# A nanobody against the bacterial adaptor protein ClpS

The target was a bacterial ClpS core domain-containing protein: MARIADSLPSIIERPDEQVQDSSHGEGWMVTVYNNETNTYDEVILILMIATHCNAEEAYIETWEIDHLGKSVVHRASQETCQEVASVIATIGIQVEVSQEWAD

The starting binder was a nanobody: EVQLVESGGGLVQPGRSLTLSCAASGSGSNLFSAGWYRQAPGKQRELVAAIHVFIIEYADSVKGRFTISRDNAKNSIYLQMNSLRPEDTALYYCARWMLSGGRYDYWGQGTQVTVSS

Here is the predicted structure of the unmutated complex.
Amino acid sequence: MARIADSLPSIIERPDEQVQDSSHGEGWMVTVYNNETNTYDEVILILMIATHCNAEEAYIETWEIDHLGKSVVHRASQETCQEVASVIATIGIQVEVSQEWAD
Amino acid sequence: EVQLVESGGGLVQPGRSLTLSCAASGSGSNLFSAGWYRQAPGKQRELVAAIHVFIIEYADSVKGRFTISRDNAKNSIYLQMNSLRPEDTALYYCARWMLSGGRYDYWGQGTQVTVSS
Repeated sequence: MARIADSLPSIIERPDEQVQDSSHGEGWMVTVYNNETNTYDEVILILMIATHCNAEEAYIETWEIDHLGKSVVHRASQETCQEVASVIATIGIQVEVSQEWAD
Repeated sequence: EVQLVESGGGLVQPGRSLTLSCAASGSGSNLFSAGWYRQAPGKQRELVAAIHVFIIEYADSVKGRFTISRDNAKNSIYLQMNSLRPEDTALYYCARWMLSGGRYDYWGQGTQVTVSS
């Protein structure tokens, strides 16, 4: 059983956390939840397709899903988040569109 | 479903080189996050090298001697093993990560590397 072999290097694991004061104005987010059936590669690819992010960002989000249970992978208008979520859902992973807190 | 096939193992003398290959096939399979593990008789399986998109890791025991690489056109990863030593003797597996709890897909018997004088 691997102990630490698949850990994410620390310098990369925080790009999403540094976007803490988001004034994107859109108010909605897409959250993807962990499971036991998808591979890292499936999730990386679908996140790149759905959110137009690069592979490094998709890997970090996939790592968060695995190790933290979930990741916010997109922030936008409700309509855009629903479109993104519909693409992500095609690989059978749980995805949620929700409104960010205004406070 | 993804299938991984390892190849390139063999019997070699100490100081020589081998290149291991791992080819992925099946629907939707990319090797963005994959690696090489090895298991010697009587020992636990250990990570040898991993490639995570742009991040590469090596076990201390092989650093400077082994190089992992990926060829996206062939959907393959490789392990170039230089300056082989008897302690590198093991069954080498290609694996990739599953979500949830560190499980890995293993798709074959592995490829045997034997370093013996």

Numbering runs sequentially along each chain, not by an antibody scheme. Nothing was tested in an assay, so all structures and effects on binding were model predictions.

The site comprised the target's N34–T39 loop and two helical stretches, Y40–M48 and A55–D66. The nanobody's CDR1 loop lay near target D41, CDR2 near target Y59, and CDR3 along the target loop. Each candidate was made from, and compared with, the best design so far, called the parent sequence. Residues belong to the binder unless marked as the target's.

## L31→Y/E57→M

The candidate carrying L31→Y/E57→M ranked far lower than the starting sequence. L31 in CDR1 had only grazed target D41, and E57 in CDR2 target S7. The mutant could not be placed reliably, and such faint contacts did not explain why.

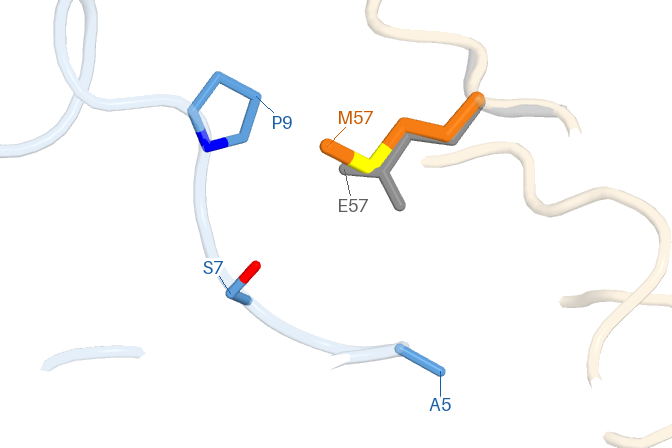
E57→M laid onto the parent pose, with the old side chain gray, the new one orange, and target A5, S7 and P9 blue. Throughout, dashed lines are the polar contacts of just the one model drawn; only those that persist from model to model count as bonds in the text.

## S33→M

On its own, S33→M in CDR1 was expected to hurt greatly. Serine had rested against target Y40, with a backbone hydrogen bond to target D41. No dependable complex emerged with methionine, suggesting too little room for a long side chain.

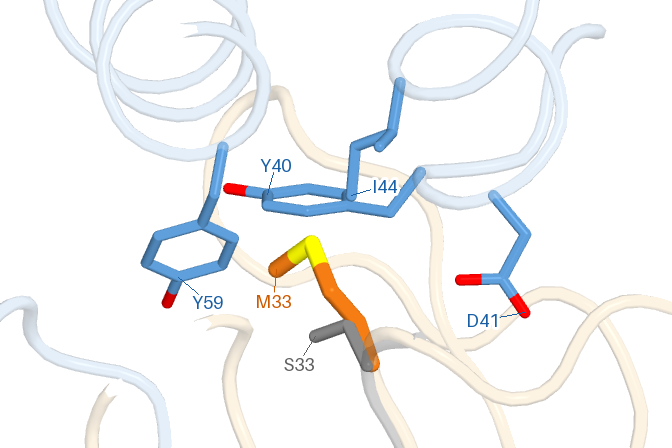
S33→M laid onto the parent pose, among target Y40, D41, I44 and Y59.

## N30→T/F32→Y

The CDR1 pair N30→T/F32→Y ranked higher and became the parent sequence. Where asparagine had merely brushed target D41, threonine formed a hydrogen bond, its hydroxyl being a natural partner for a carboxylate. Y32 kept phenylalanine's backbone bond to target D41 and its packing against target D41 and I44, while trading target L45 for A55. Either mutation could have supplied the gain.

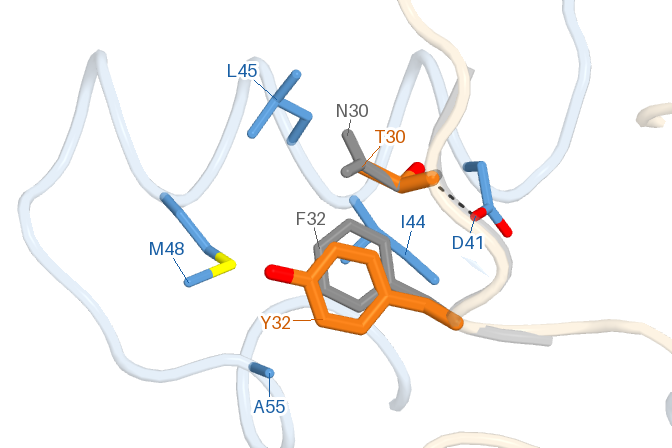
N30→T/F32→Y with target D41, I44, L45, M48 and A55.

## H52→E/I55→Y

In CDR2, H52→E/I55→Y was expected to help, and both mutations were carried forward. Histidine had leaned on target I4 and Y59; glutamate kept the Y59 contact and added a hydrogen bond, plausibly accepting it from the phenolic hydroxyl. Position 55 shifted from target L8 to A5.

Elsewhere, Y32 reached target M48 and F54 reached target I60, while V53 left target A55 and W97 left target I4. The benefit could not be assigned to one mutation.

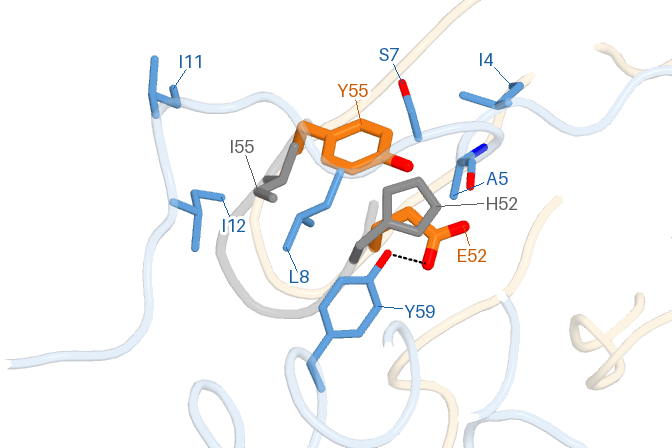
H52→E/I55→Y with target I4, A5, L8 and Y59.

## G28→Q/R103→K

With G28→Q/R103→K, the design ranked lower. Glutamine in CDR1 settled against target L45, which glycine had scarcely reached, and lysine in CDR3 gave up arginine's faint contact with target E36. These changes offered no clear explanation, although losing glycine's flexibility may have carried a cost.

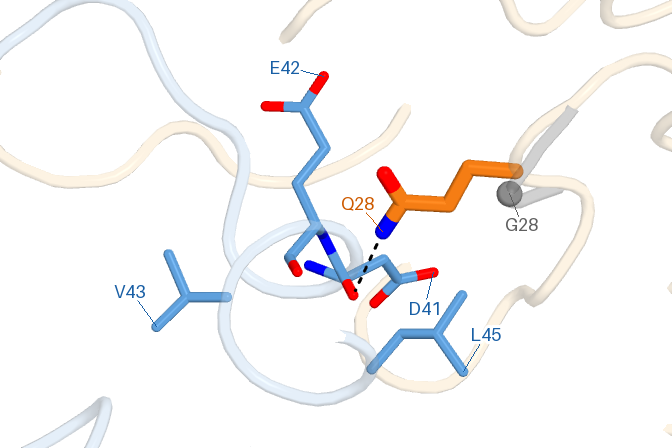
G28→Q beside target D41, E42, V43 and L45.

## G28→R/L99→R

A large drop in rank followed G28→R/L99→R, and the binding mode became uncertain. G28 had been peripheral, but L99 in CDR3 had nestled among target N35, N38, Y40, V43, I65 and D66, with a main-chain hydrogen bond to N38. That partly hydrophobic niche probably suited leucine better than a long, charged arginine, though neither mutation was tried alone.

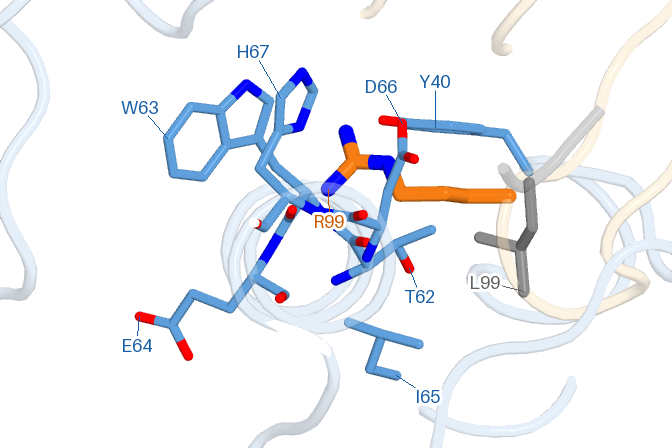
L99→R laid onto the parent pose, near target Y40, T62, I65 and D66.

## G28→D/L31→V

The CDR1 mutations G28→D/L31→V ranked far lower. L31 had by now acquired a backbone hydrogen bond to target D41, which valine did not keep. T30 lost its bond there too, and F54 parted from target I60. The new aspartate lay at the fringe of target D41, E42 and L45, where like charges may have repelled. A salt bridge appeared between R96 and target D41 but did not compensate.

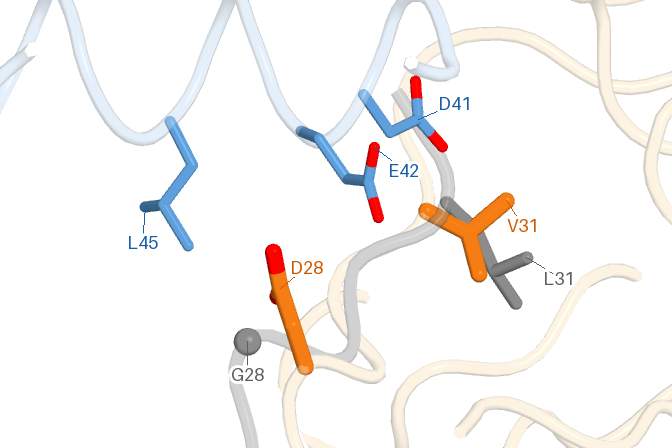
G28→D/L31→V with target D41, E42 and L45.

## W97→R/L99→Q

Changing CDR3 by W97→R/L99→Q was expected to hurt severely. W97 had lain against target R3 and Y40, and the backbones of W97 and L99 had paired with those of target Y40 and N38, respectively. The mutant had no convincing placement, perhaps because hydrophobic packing had held those backbone bonds in register.

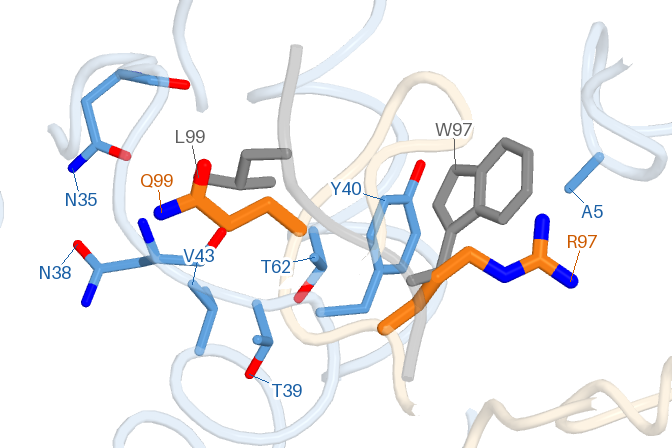
W97→R/L99→Q laid onto the parent pose, with target N35, N38, Y40 and V43.

## L31→D/F54→L

The combination L31→D/F54→L ranked far below the parent sequence and gave no trustworthy complex. Aspartate would have put a negative charge where L31 bonded to acidic target D41. In CDR2, leucine removed the ring that had spanned target E56, Y59 and I60. Either change might have been responsible.

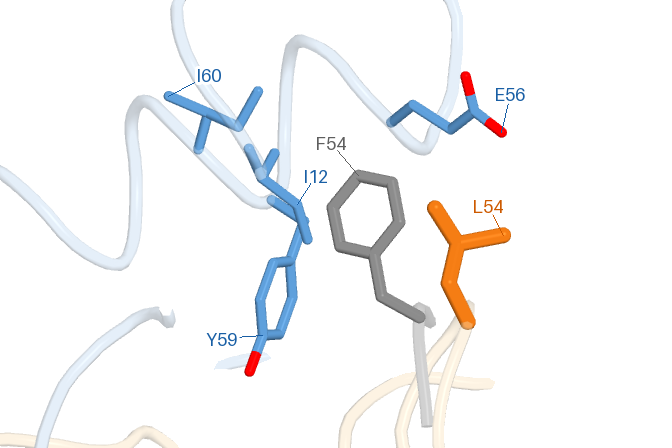
F54→L laid onto the parent pose, facing target E56, Y59 and I60.

## L31→E/Y32→F

For L31→E/Y32→F, the rank fell steeply and the complex could not be modelled with confidence. Y32 had contacted target D41, I44, M48 and A55, but phenylalanine had docked at this position in the starting design. Suspicion therefore fell more on glutamate, another acid near target D41, without proof.

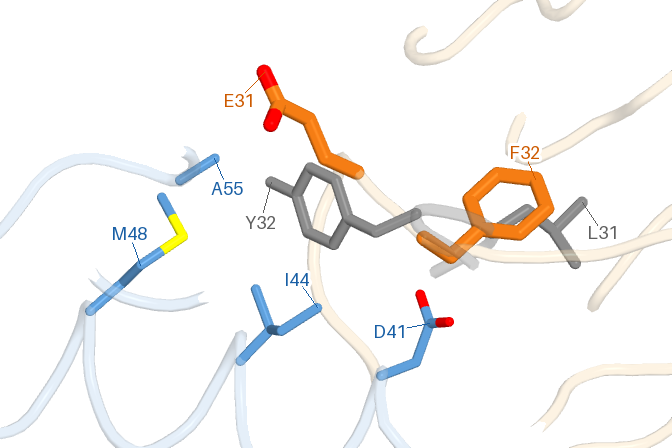
L31→E/Y32→F laid onto the parent pose, with target D41, I44, M48 and A55.

## T30→L/E52→M

The candidate with T30→L/E52→M ranked much lower. Leucine still touched target L45 but could not replace threonine's hydrogen bond to target D41. Methionine only skimmed target Y59, to which glutamate had bonded.

CDR1 also loosened: L31 lost its bond to target D41, Y32 left target M48, and S33 left target Y40. A new hydrogen bond from S33 to target D41 and contact between V53 and target A55 did not offset this. The two polar side chains apparently provided something that hydrophobic bulk could not.

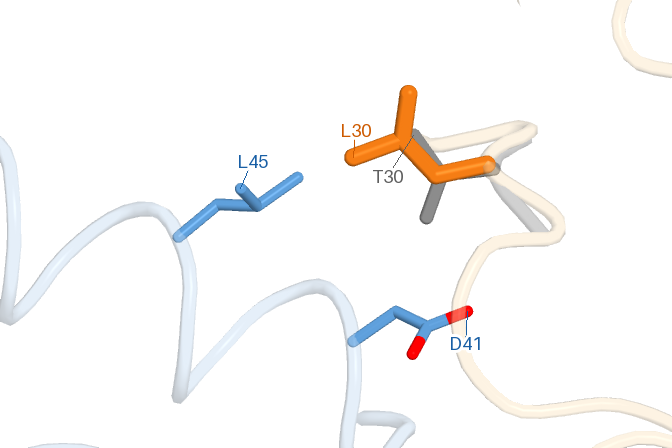
T30→L near target D41 and L45, with the parent binder laid onto the new pose.

## W97→F

The single CDR3 mutation W97→F ranked far higher and entered the parent sequence. Phenylalanine preserved the main-chain hydrogen bond with target Y40, but rested on target A2 instead of R3 and Y40. Nearby, L99 lost contact with target I65. The contacts alone did not account for so large a gain; the smaller ring may have fitted more easily between the target's N-terminus and Y40.

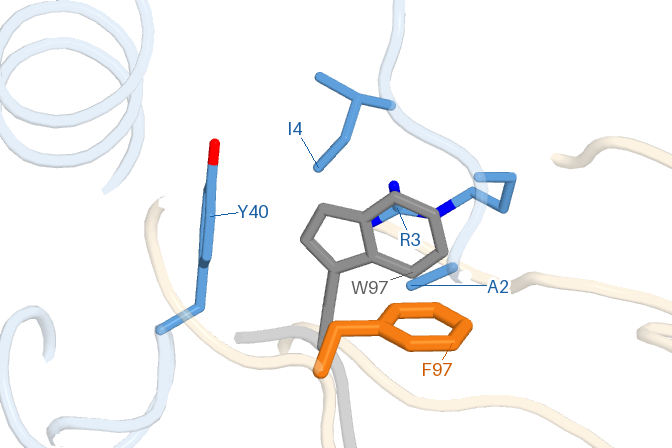
W97→F with target A2, R3, I4 and Y40.

## S33→H/F54→Y

Together, S33→H/F54→Y were expected to hurt greatly. Yet histidine kept serine's contacts with target Y40 and D41, and tyrosine covered target E56, Y59 and I60 as phenylalanine had. The cause was thus unclear. Crowding at position 33 would agree with the methionine result, though the added hydroxyl at 54 might also have been unwelcome.

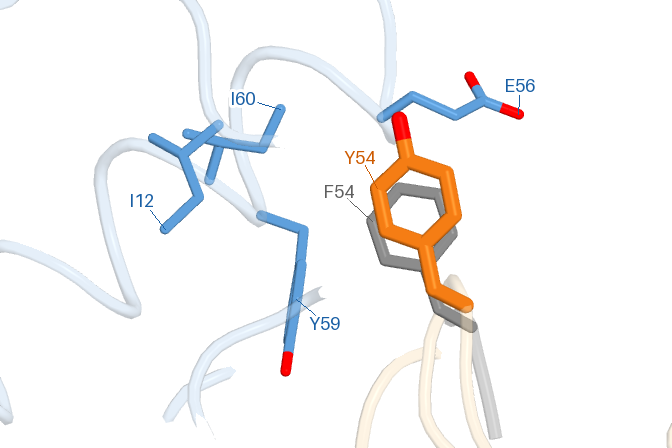
F54→Y beside target I12, E56, Y59 and I60.

## L99→E/G102→F

Introducing L99→E/G102→F into CDR3 sent the rank far lower and left the docking unresolved. Glutamate would have brought a charge into leucine's niche, beside hydrophobic target V43 and acidic target D66. Phenylalanine added bulk where glycine had hardly met target E36, and may have contributed.

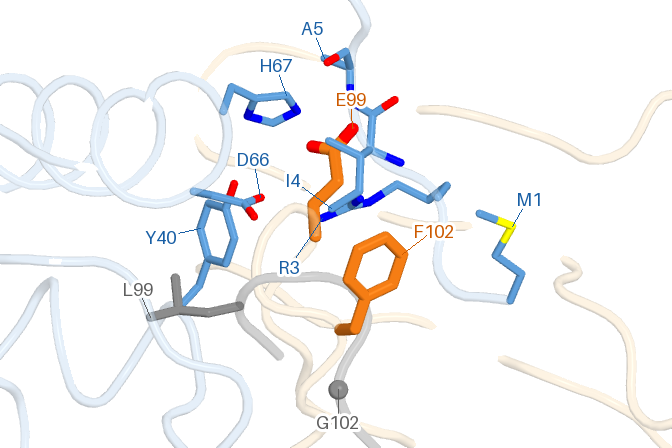
L99→E/G102→F laid onto the parent pose, near target R3, Y40, D66 and H67.

## T30→H/M98→R

The T30→H/M98→R candidate ranked lower. Histidine in CDR1 lost threonine's hydrogen bond to target D41. In CDR3, methionine had stretched along target T37, N38 and T39, whereas arginine held only the latter two. Y32 also withdrew from target M48 and L99 from target V43, suggesting a looser fit in both loops.

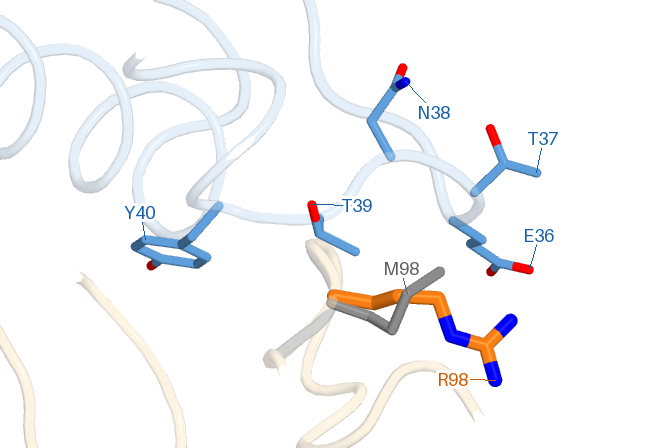
M98→R alongside target T37, N38 and T39.

## S33→A/Y55→I

The mutations S33→A/Y55→I were expected to hurt. Alanine retained the packing on target Y40 and the backbone bond to target D41. Isoleucine engaged target L8 and Y59, where tyrosine had only grazed Y59, and V53 regained target A55. Added contact thus failed to explain a lower rank, and the cost could have come from either position.

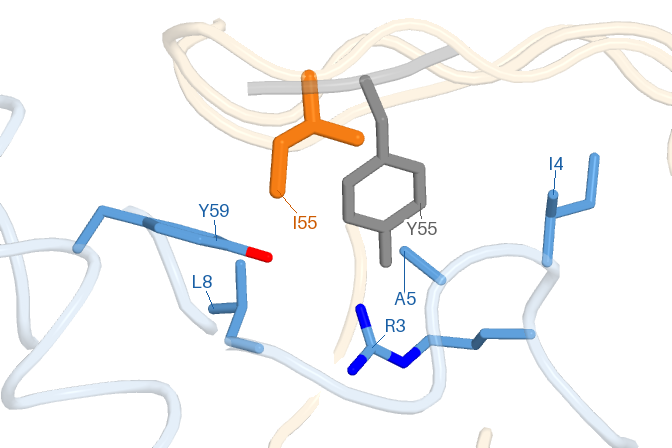
Y55→I with target I4, A5, L8 and Y59.

## The resulting design

The best design carried N30→T/F32→Y/H52→E/I55→Y/W97→F. It ranked far higher than the start, and its interface was predicted with confidence.

Its sequence was: EVQLVESGGGLVQPGRSLTLSCAASGSGSTLYSAGWYRQAPGKQRELVAAIEVFYIEYADSVKGRFTISRDNAKNSIYLQMNSLRPEDTALYYCARFMLSGGRYDYWGQGTQVTVSS

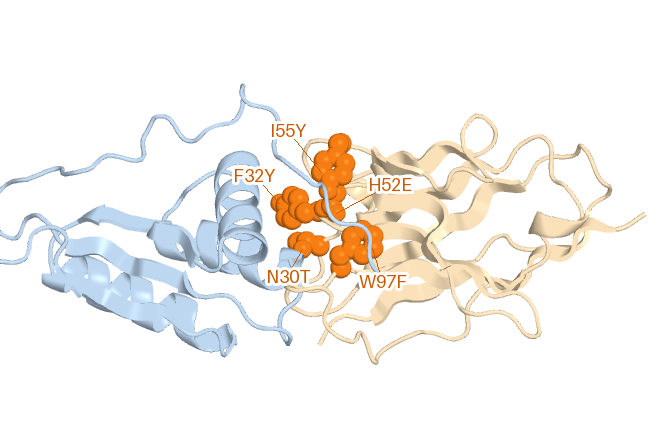
The whole final complex, with the target pale blue, the binder pale orange, and side chains that differ from the start as orange spheres.

## What the target wanted from a binder

The predictions favored a CDR1 gathered around target D41, with a hydrogen-bonding threonine at 30 and backbone bonds from 31 to 33. Leucine at 31, an aromatic ring at 32 and a small serine at 33 suited this arrangement. In CDR2, they favored a hydrogen-bond acceptor at 52 for target Y59, introduced together with tyrosine at 55, and phenylalanine at 54 across the helix. In CDR3, F97, M98 and L99 combined hydrophobic packing with backbone bonds to target Y40 and N38, while S100 bonded to target N34 and D66. Phenylalanine in place of tryptophan at 97 was the only gain traced to a single mutation.

The predictions argued against bulk at 33 and, on the evidence of paired mutations only, against polar or charged residues at 99, acids near target D41, replacing G28 or L31, and giving up the hydrogen bonds at 30 and 52.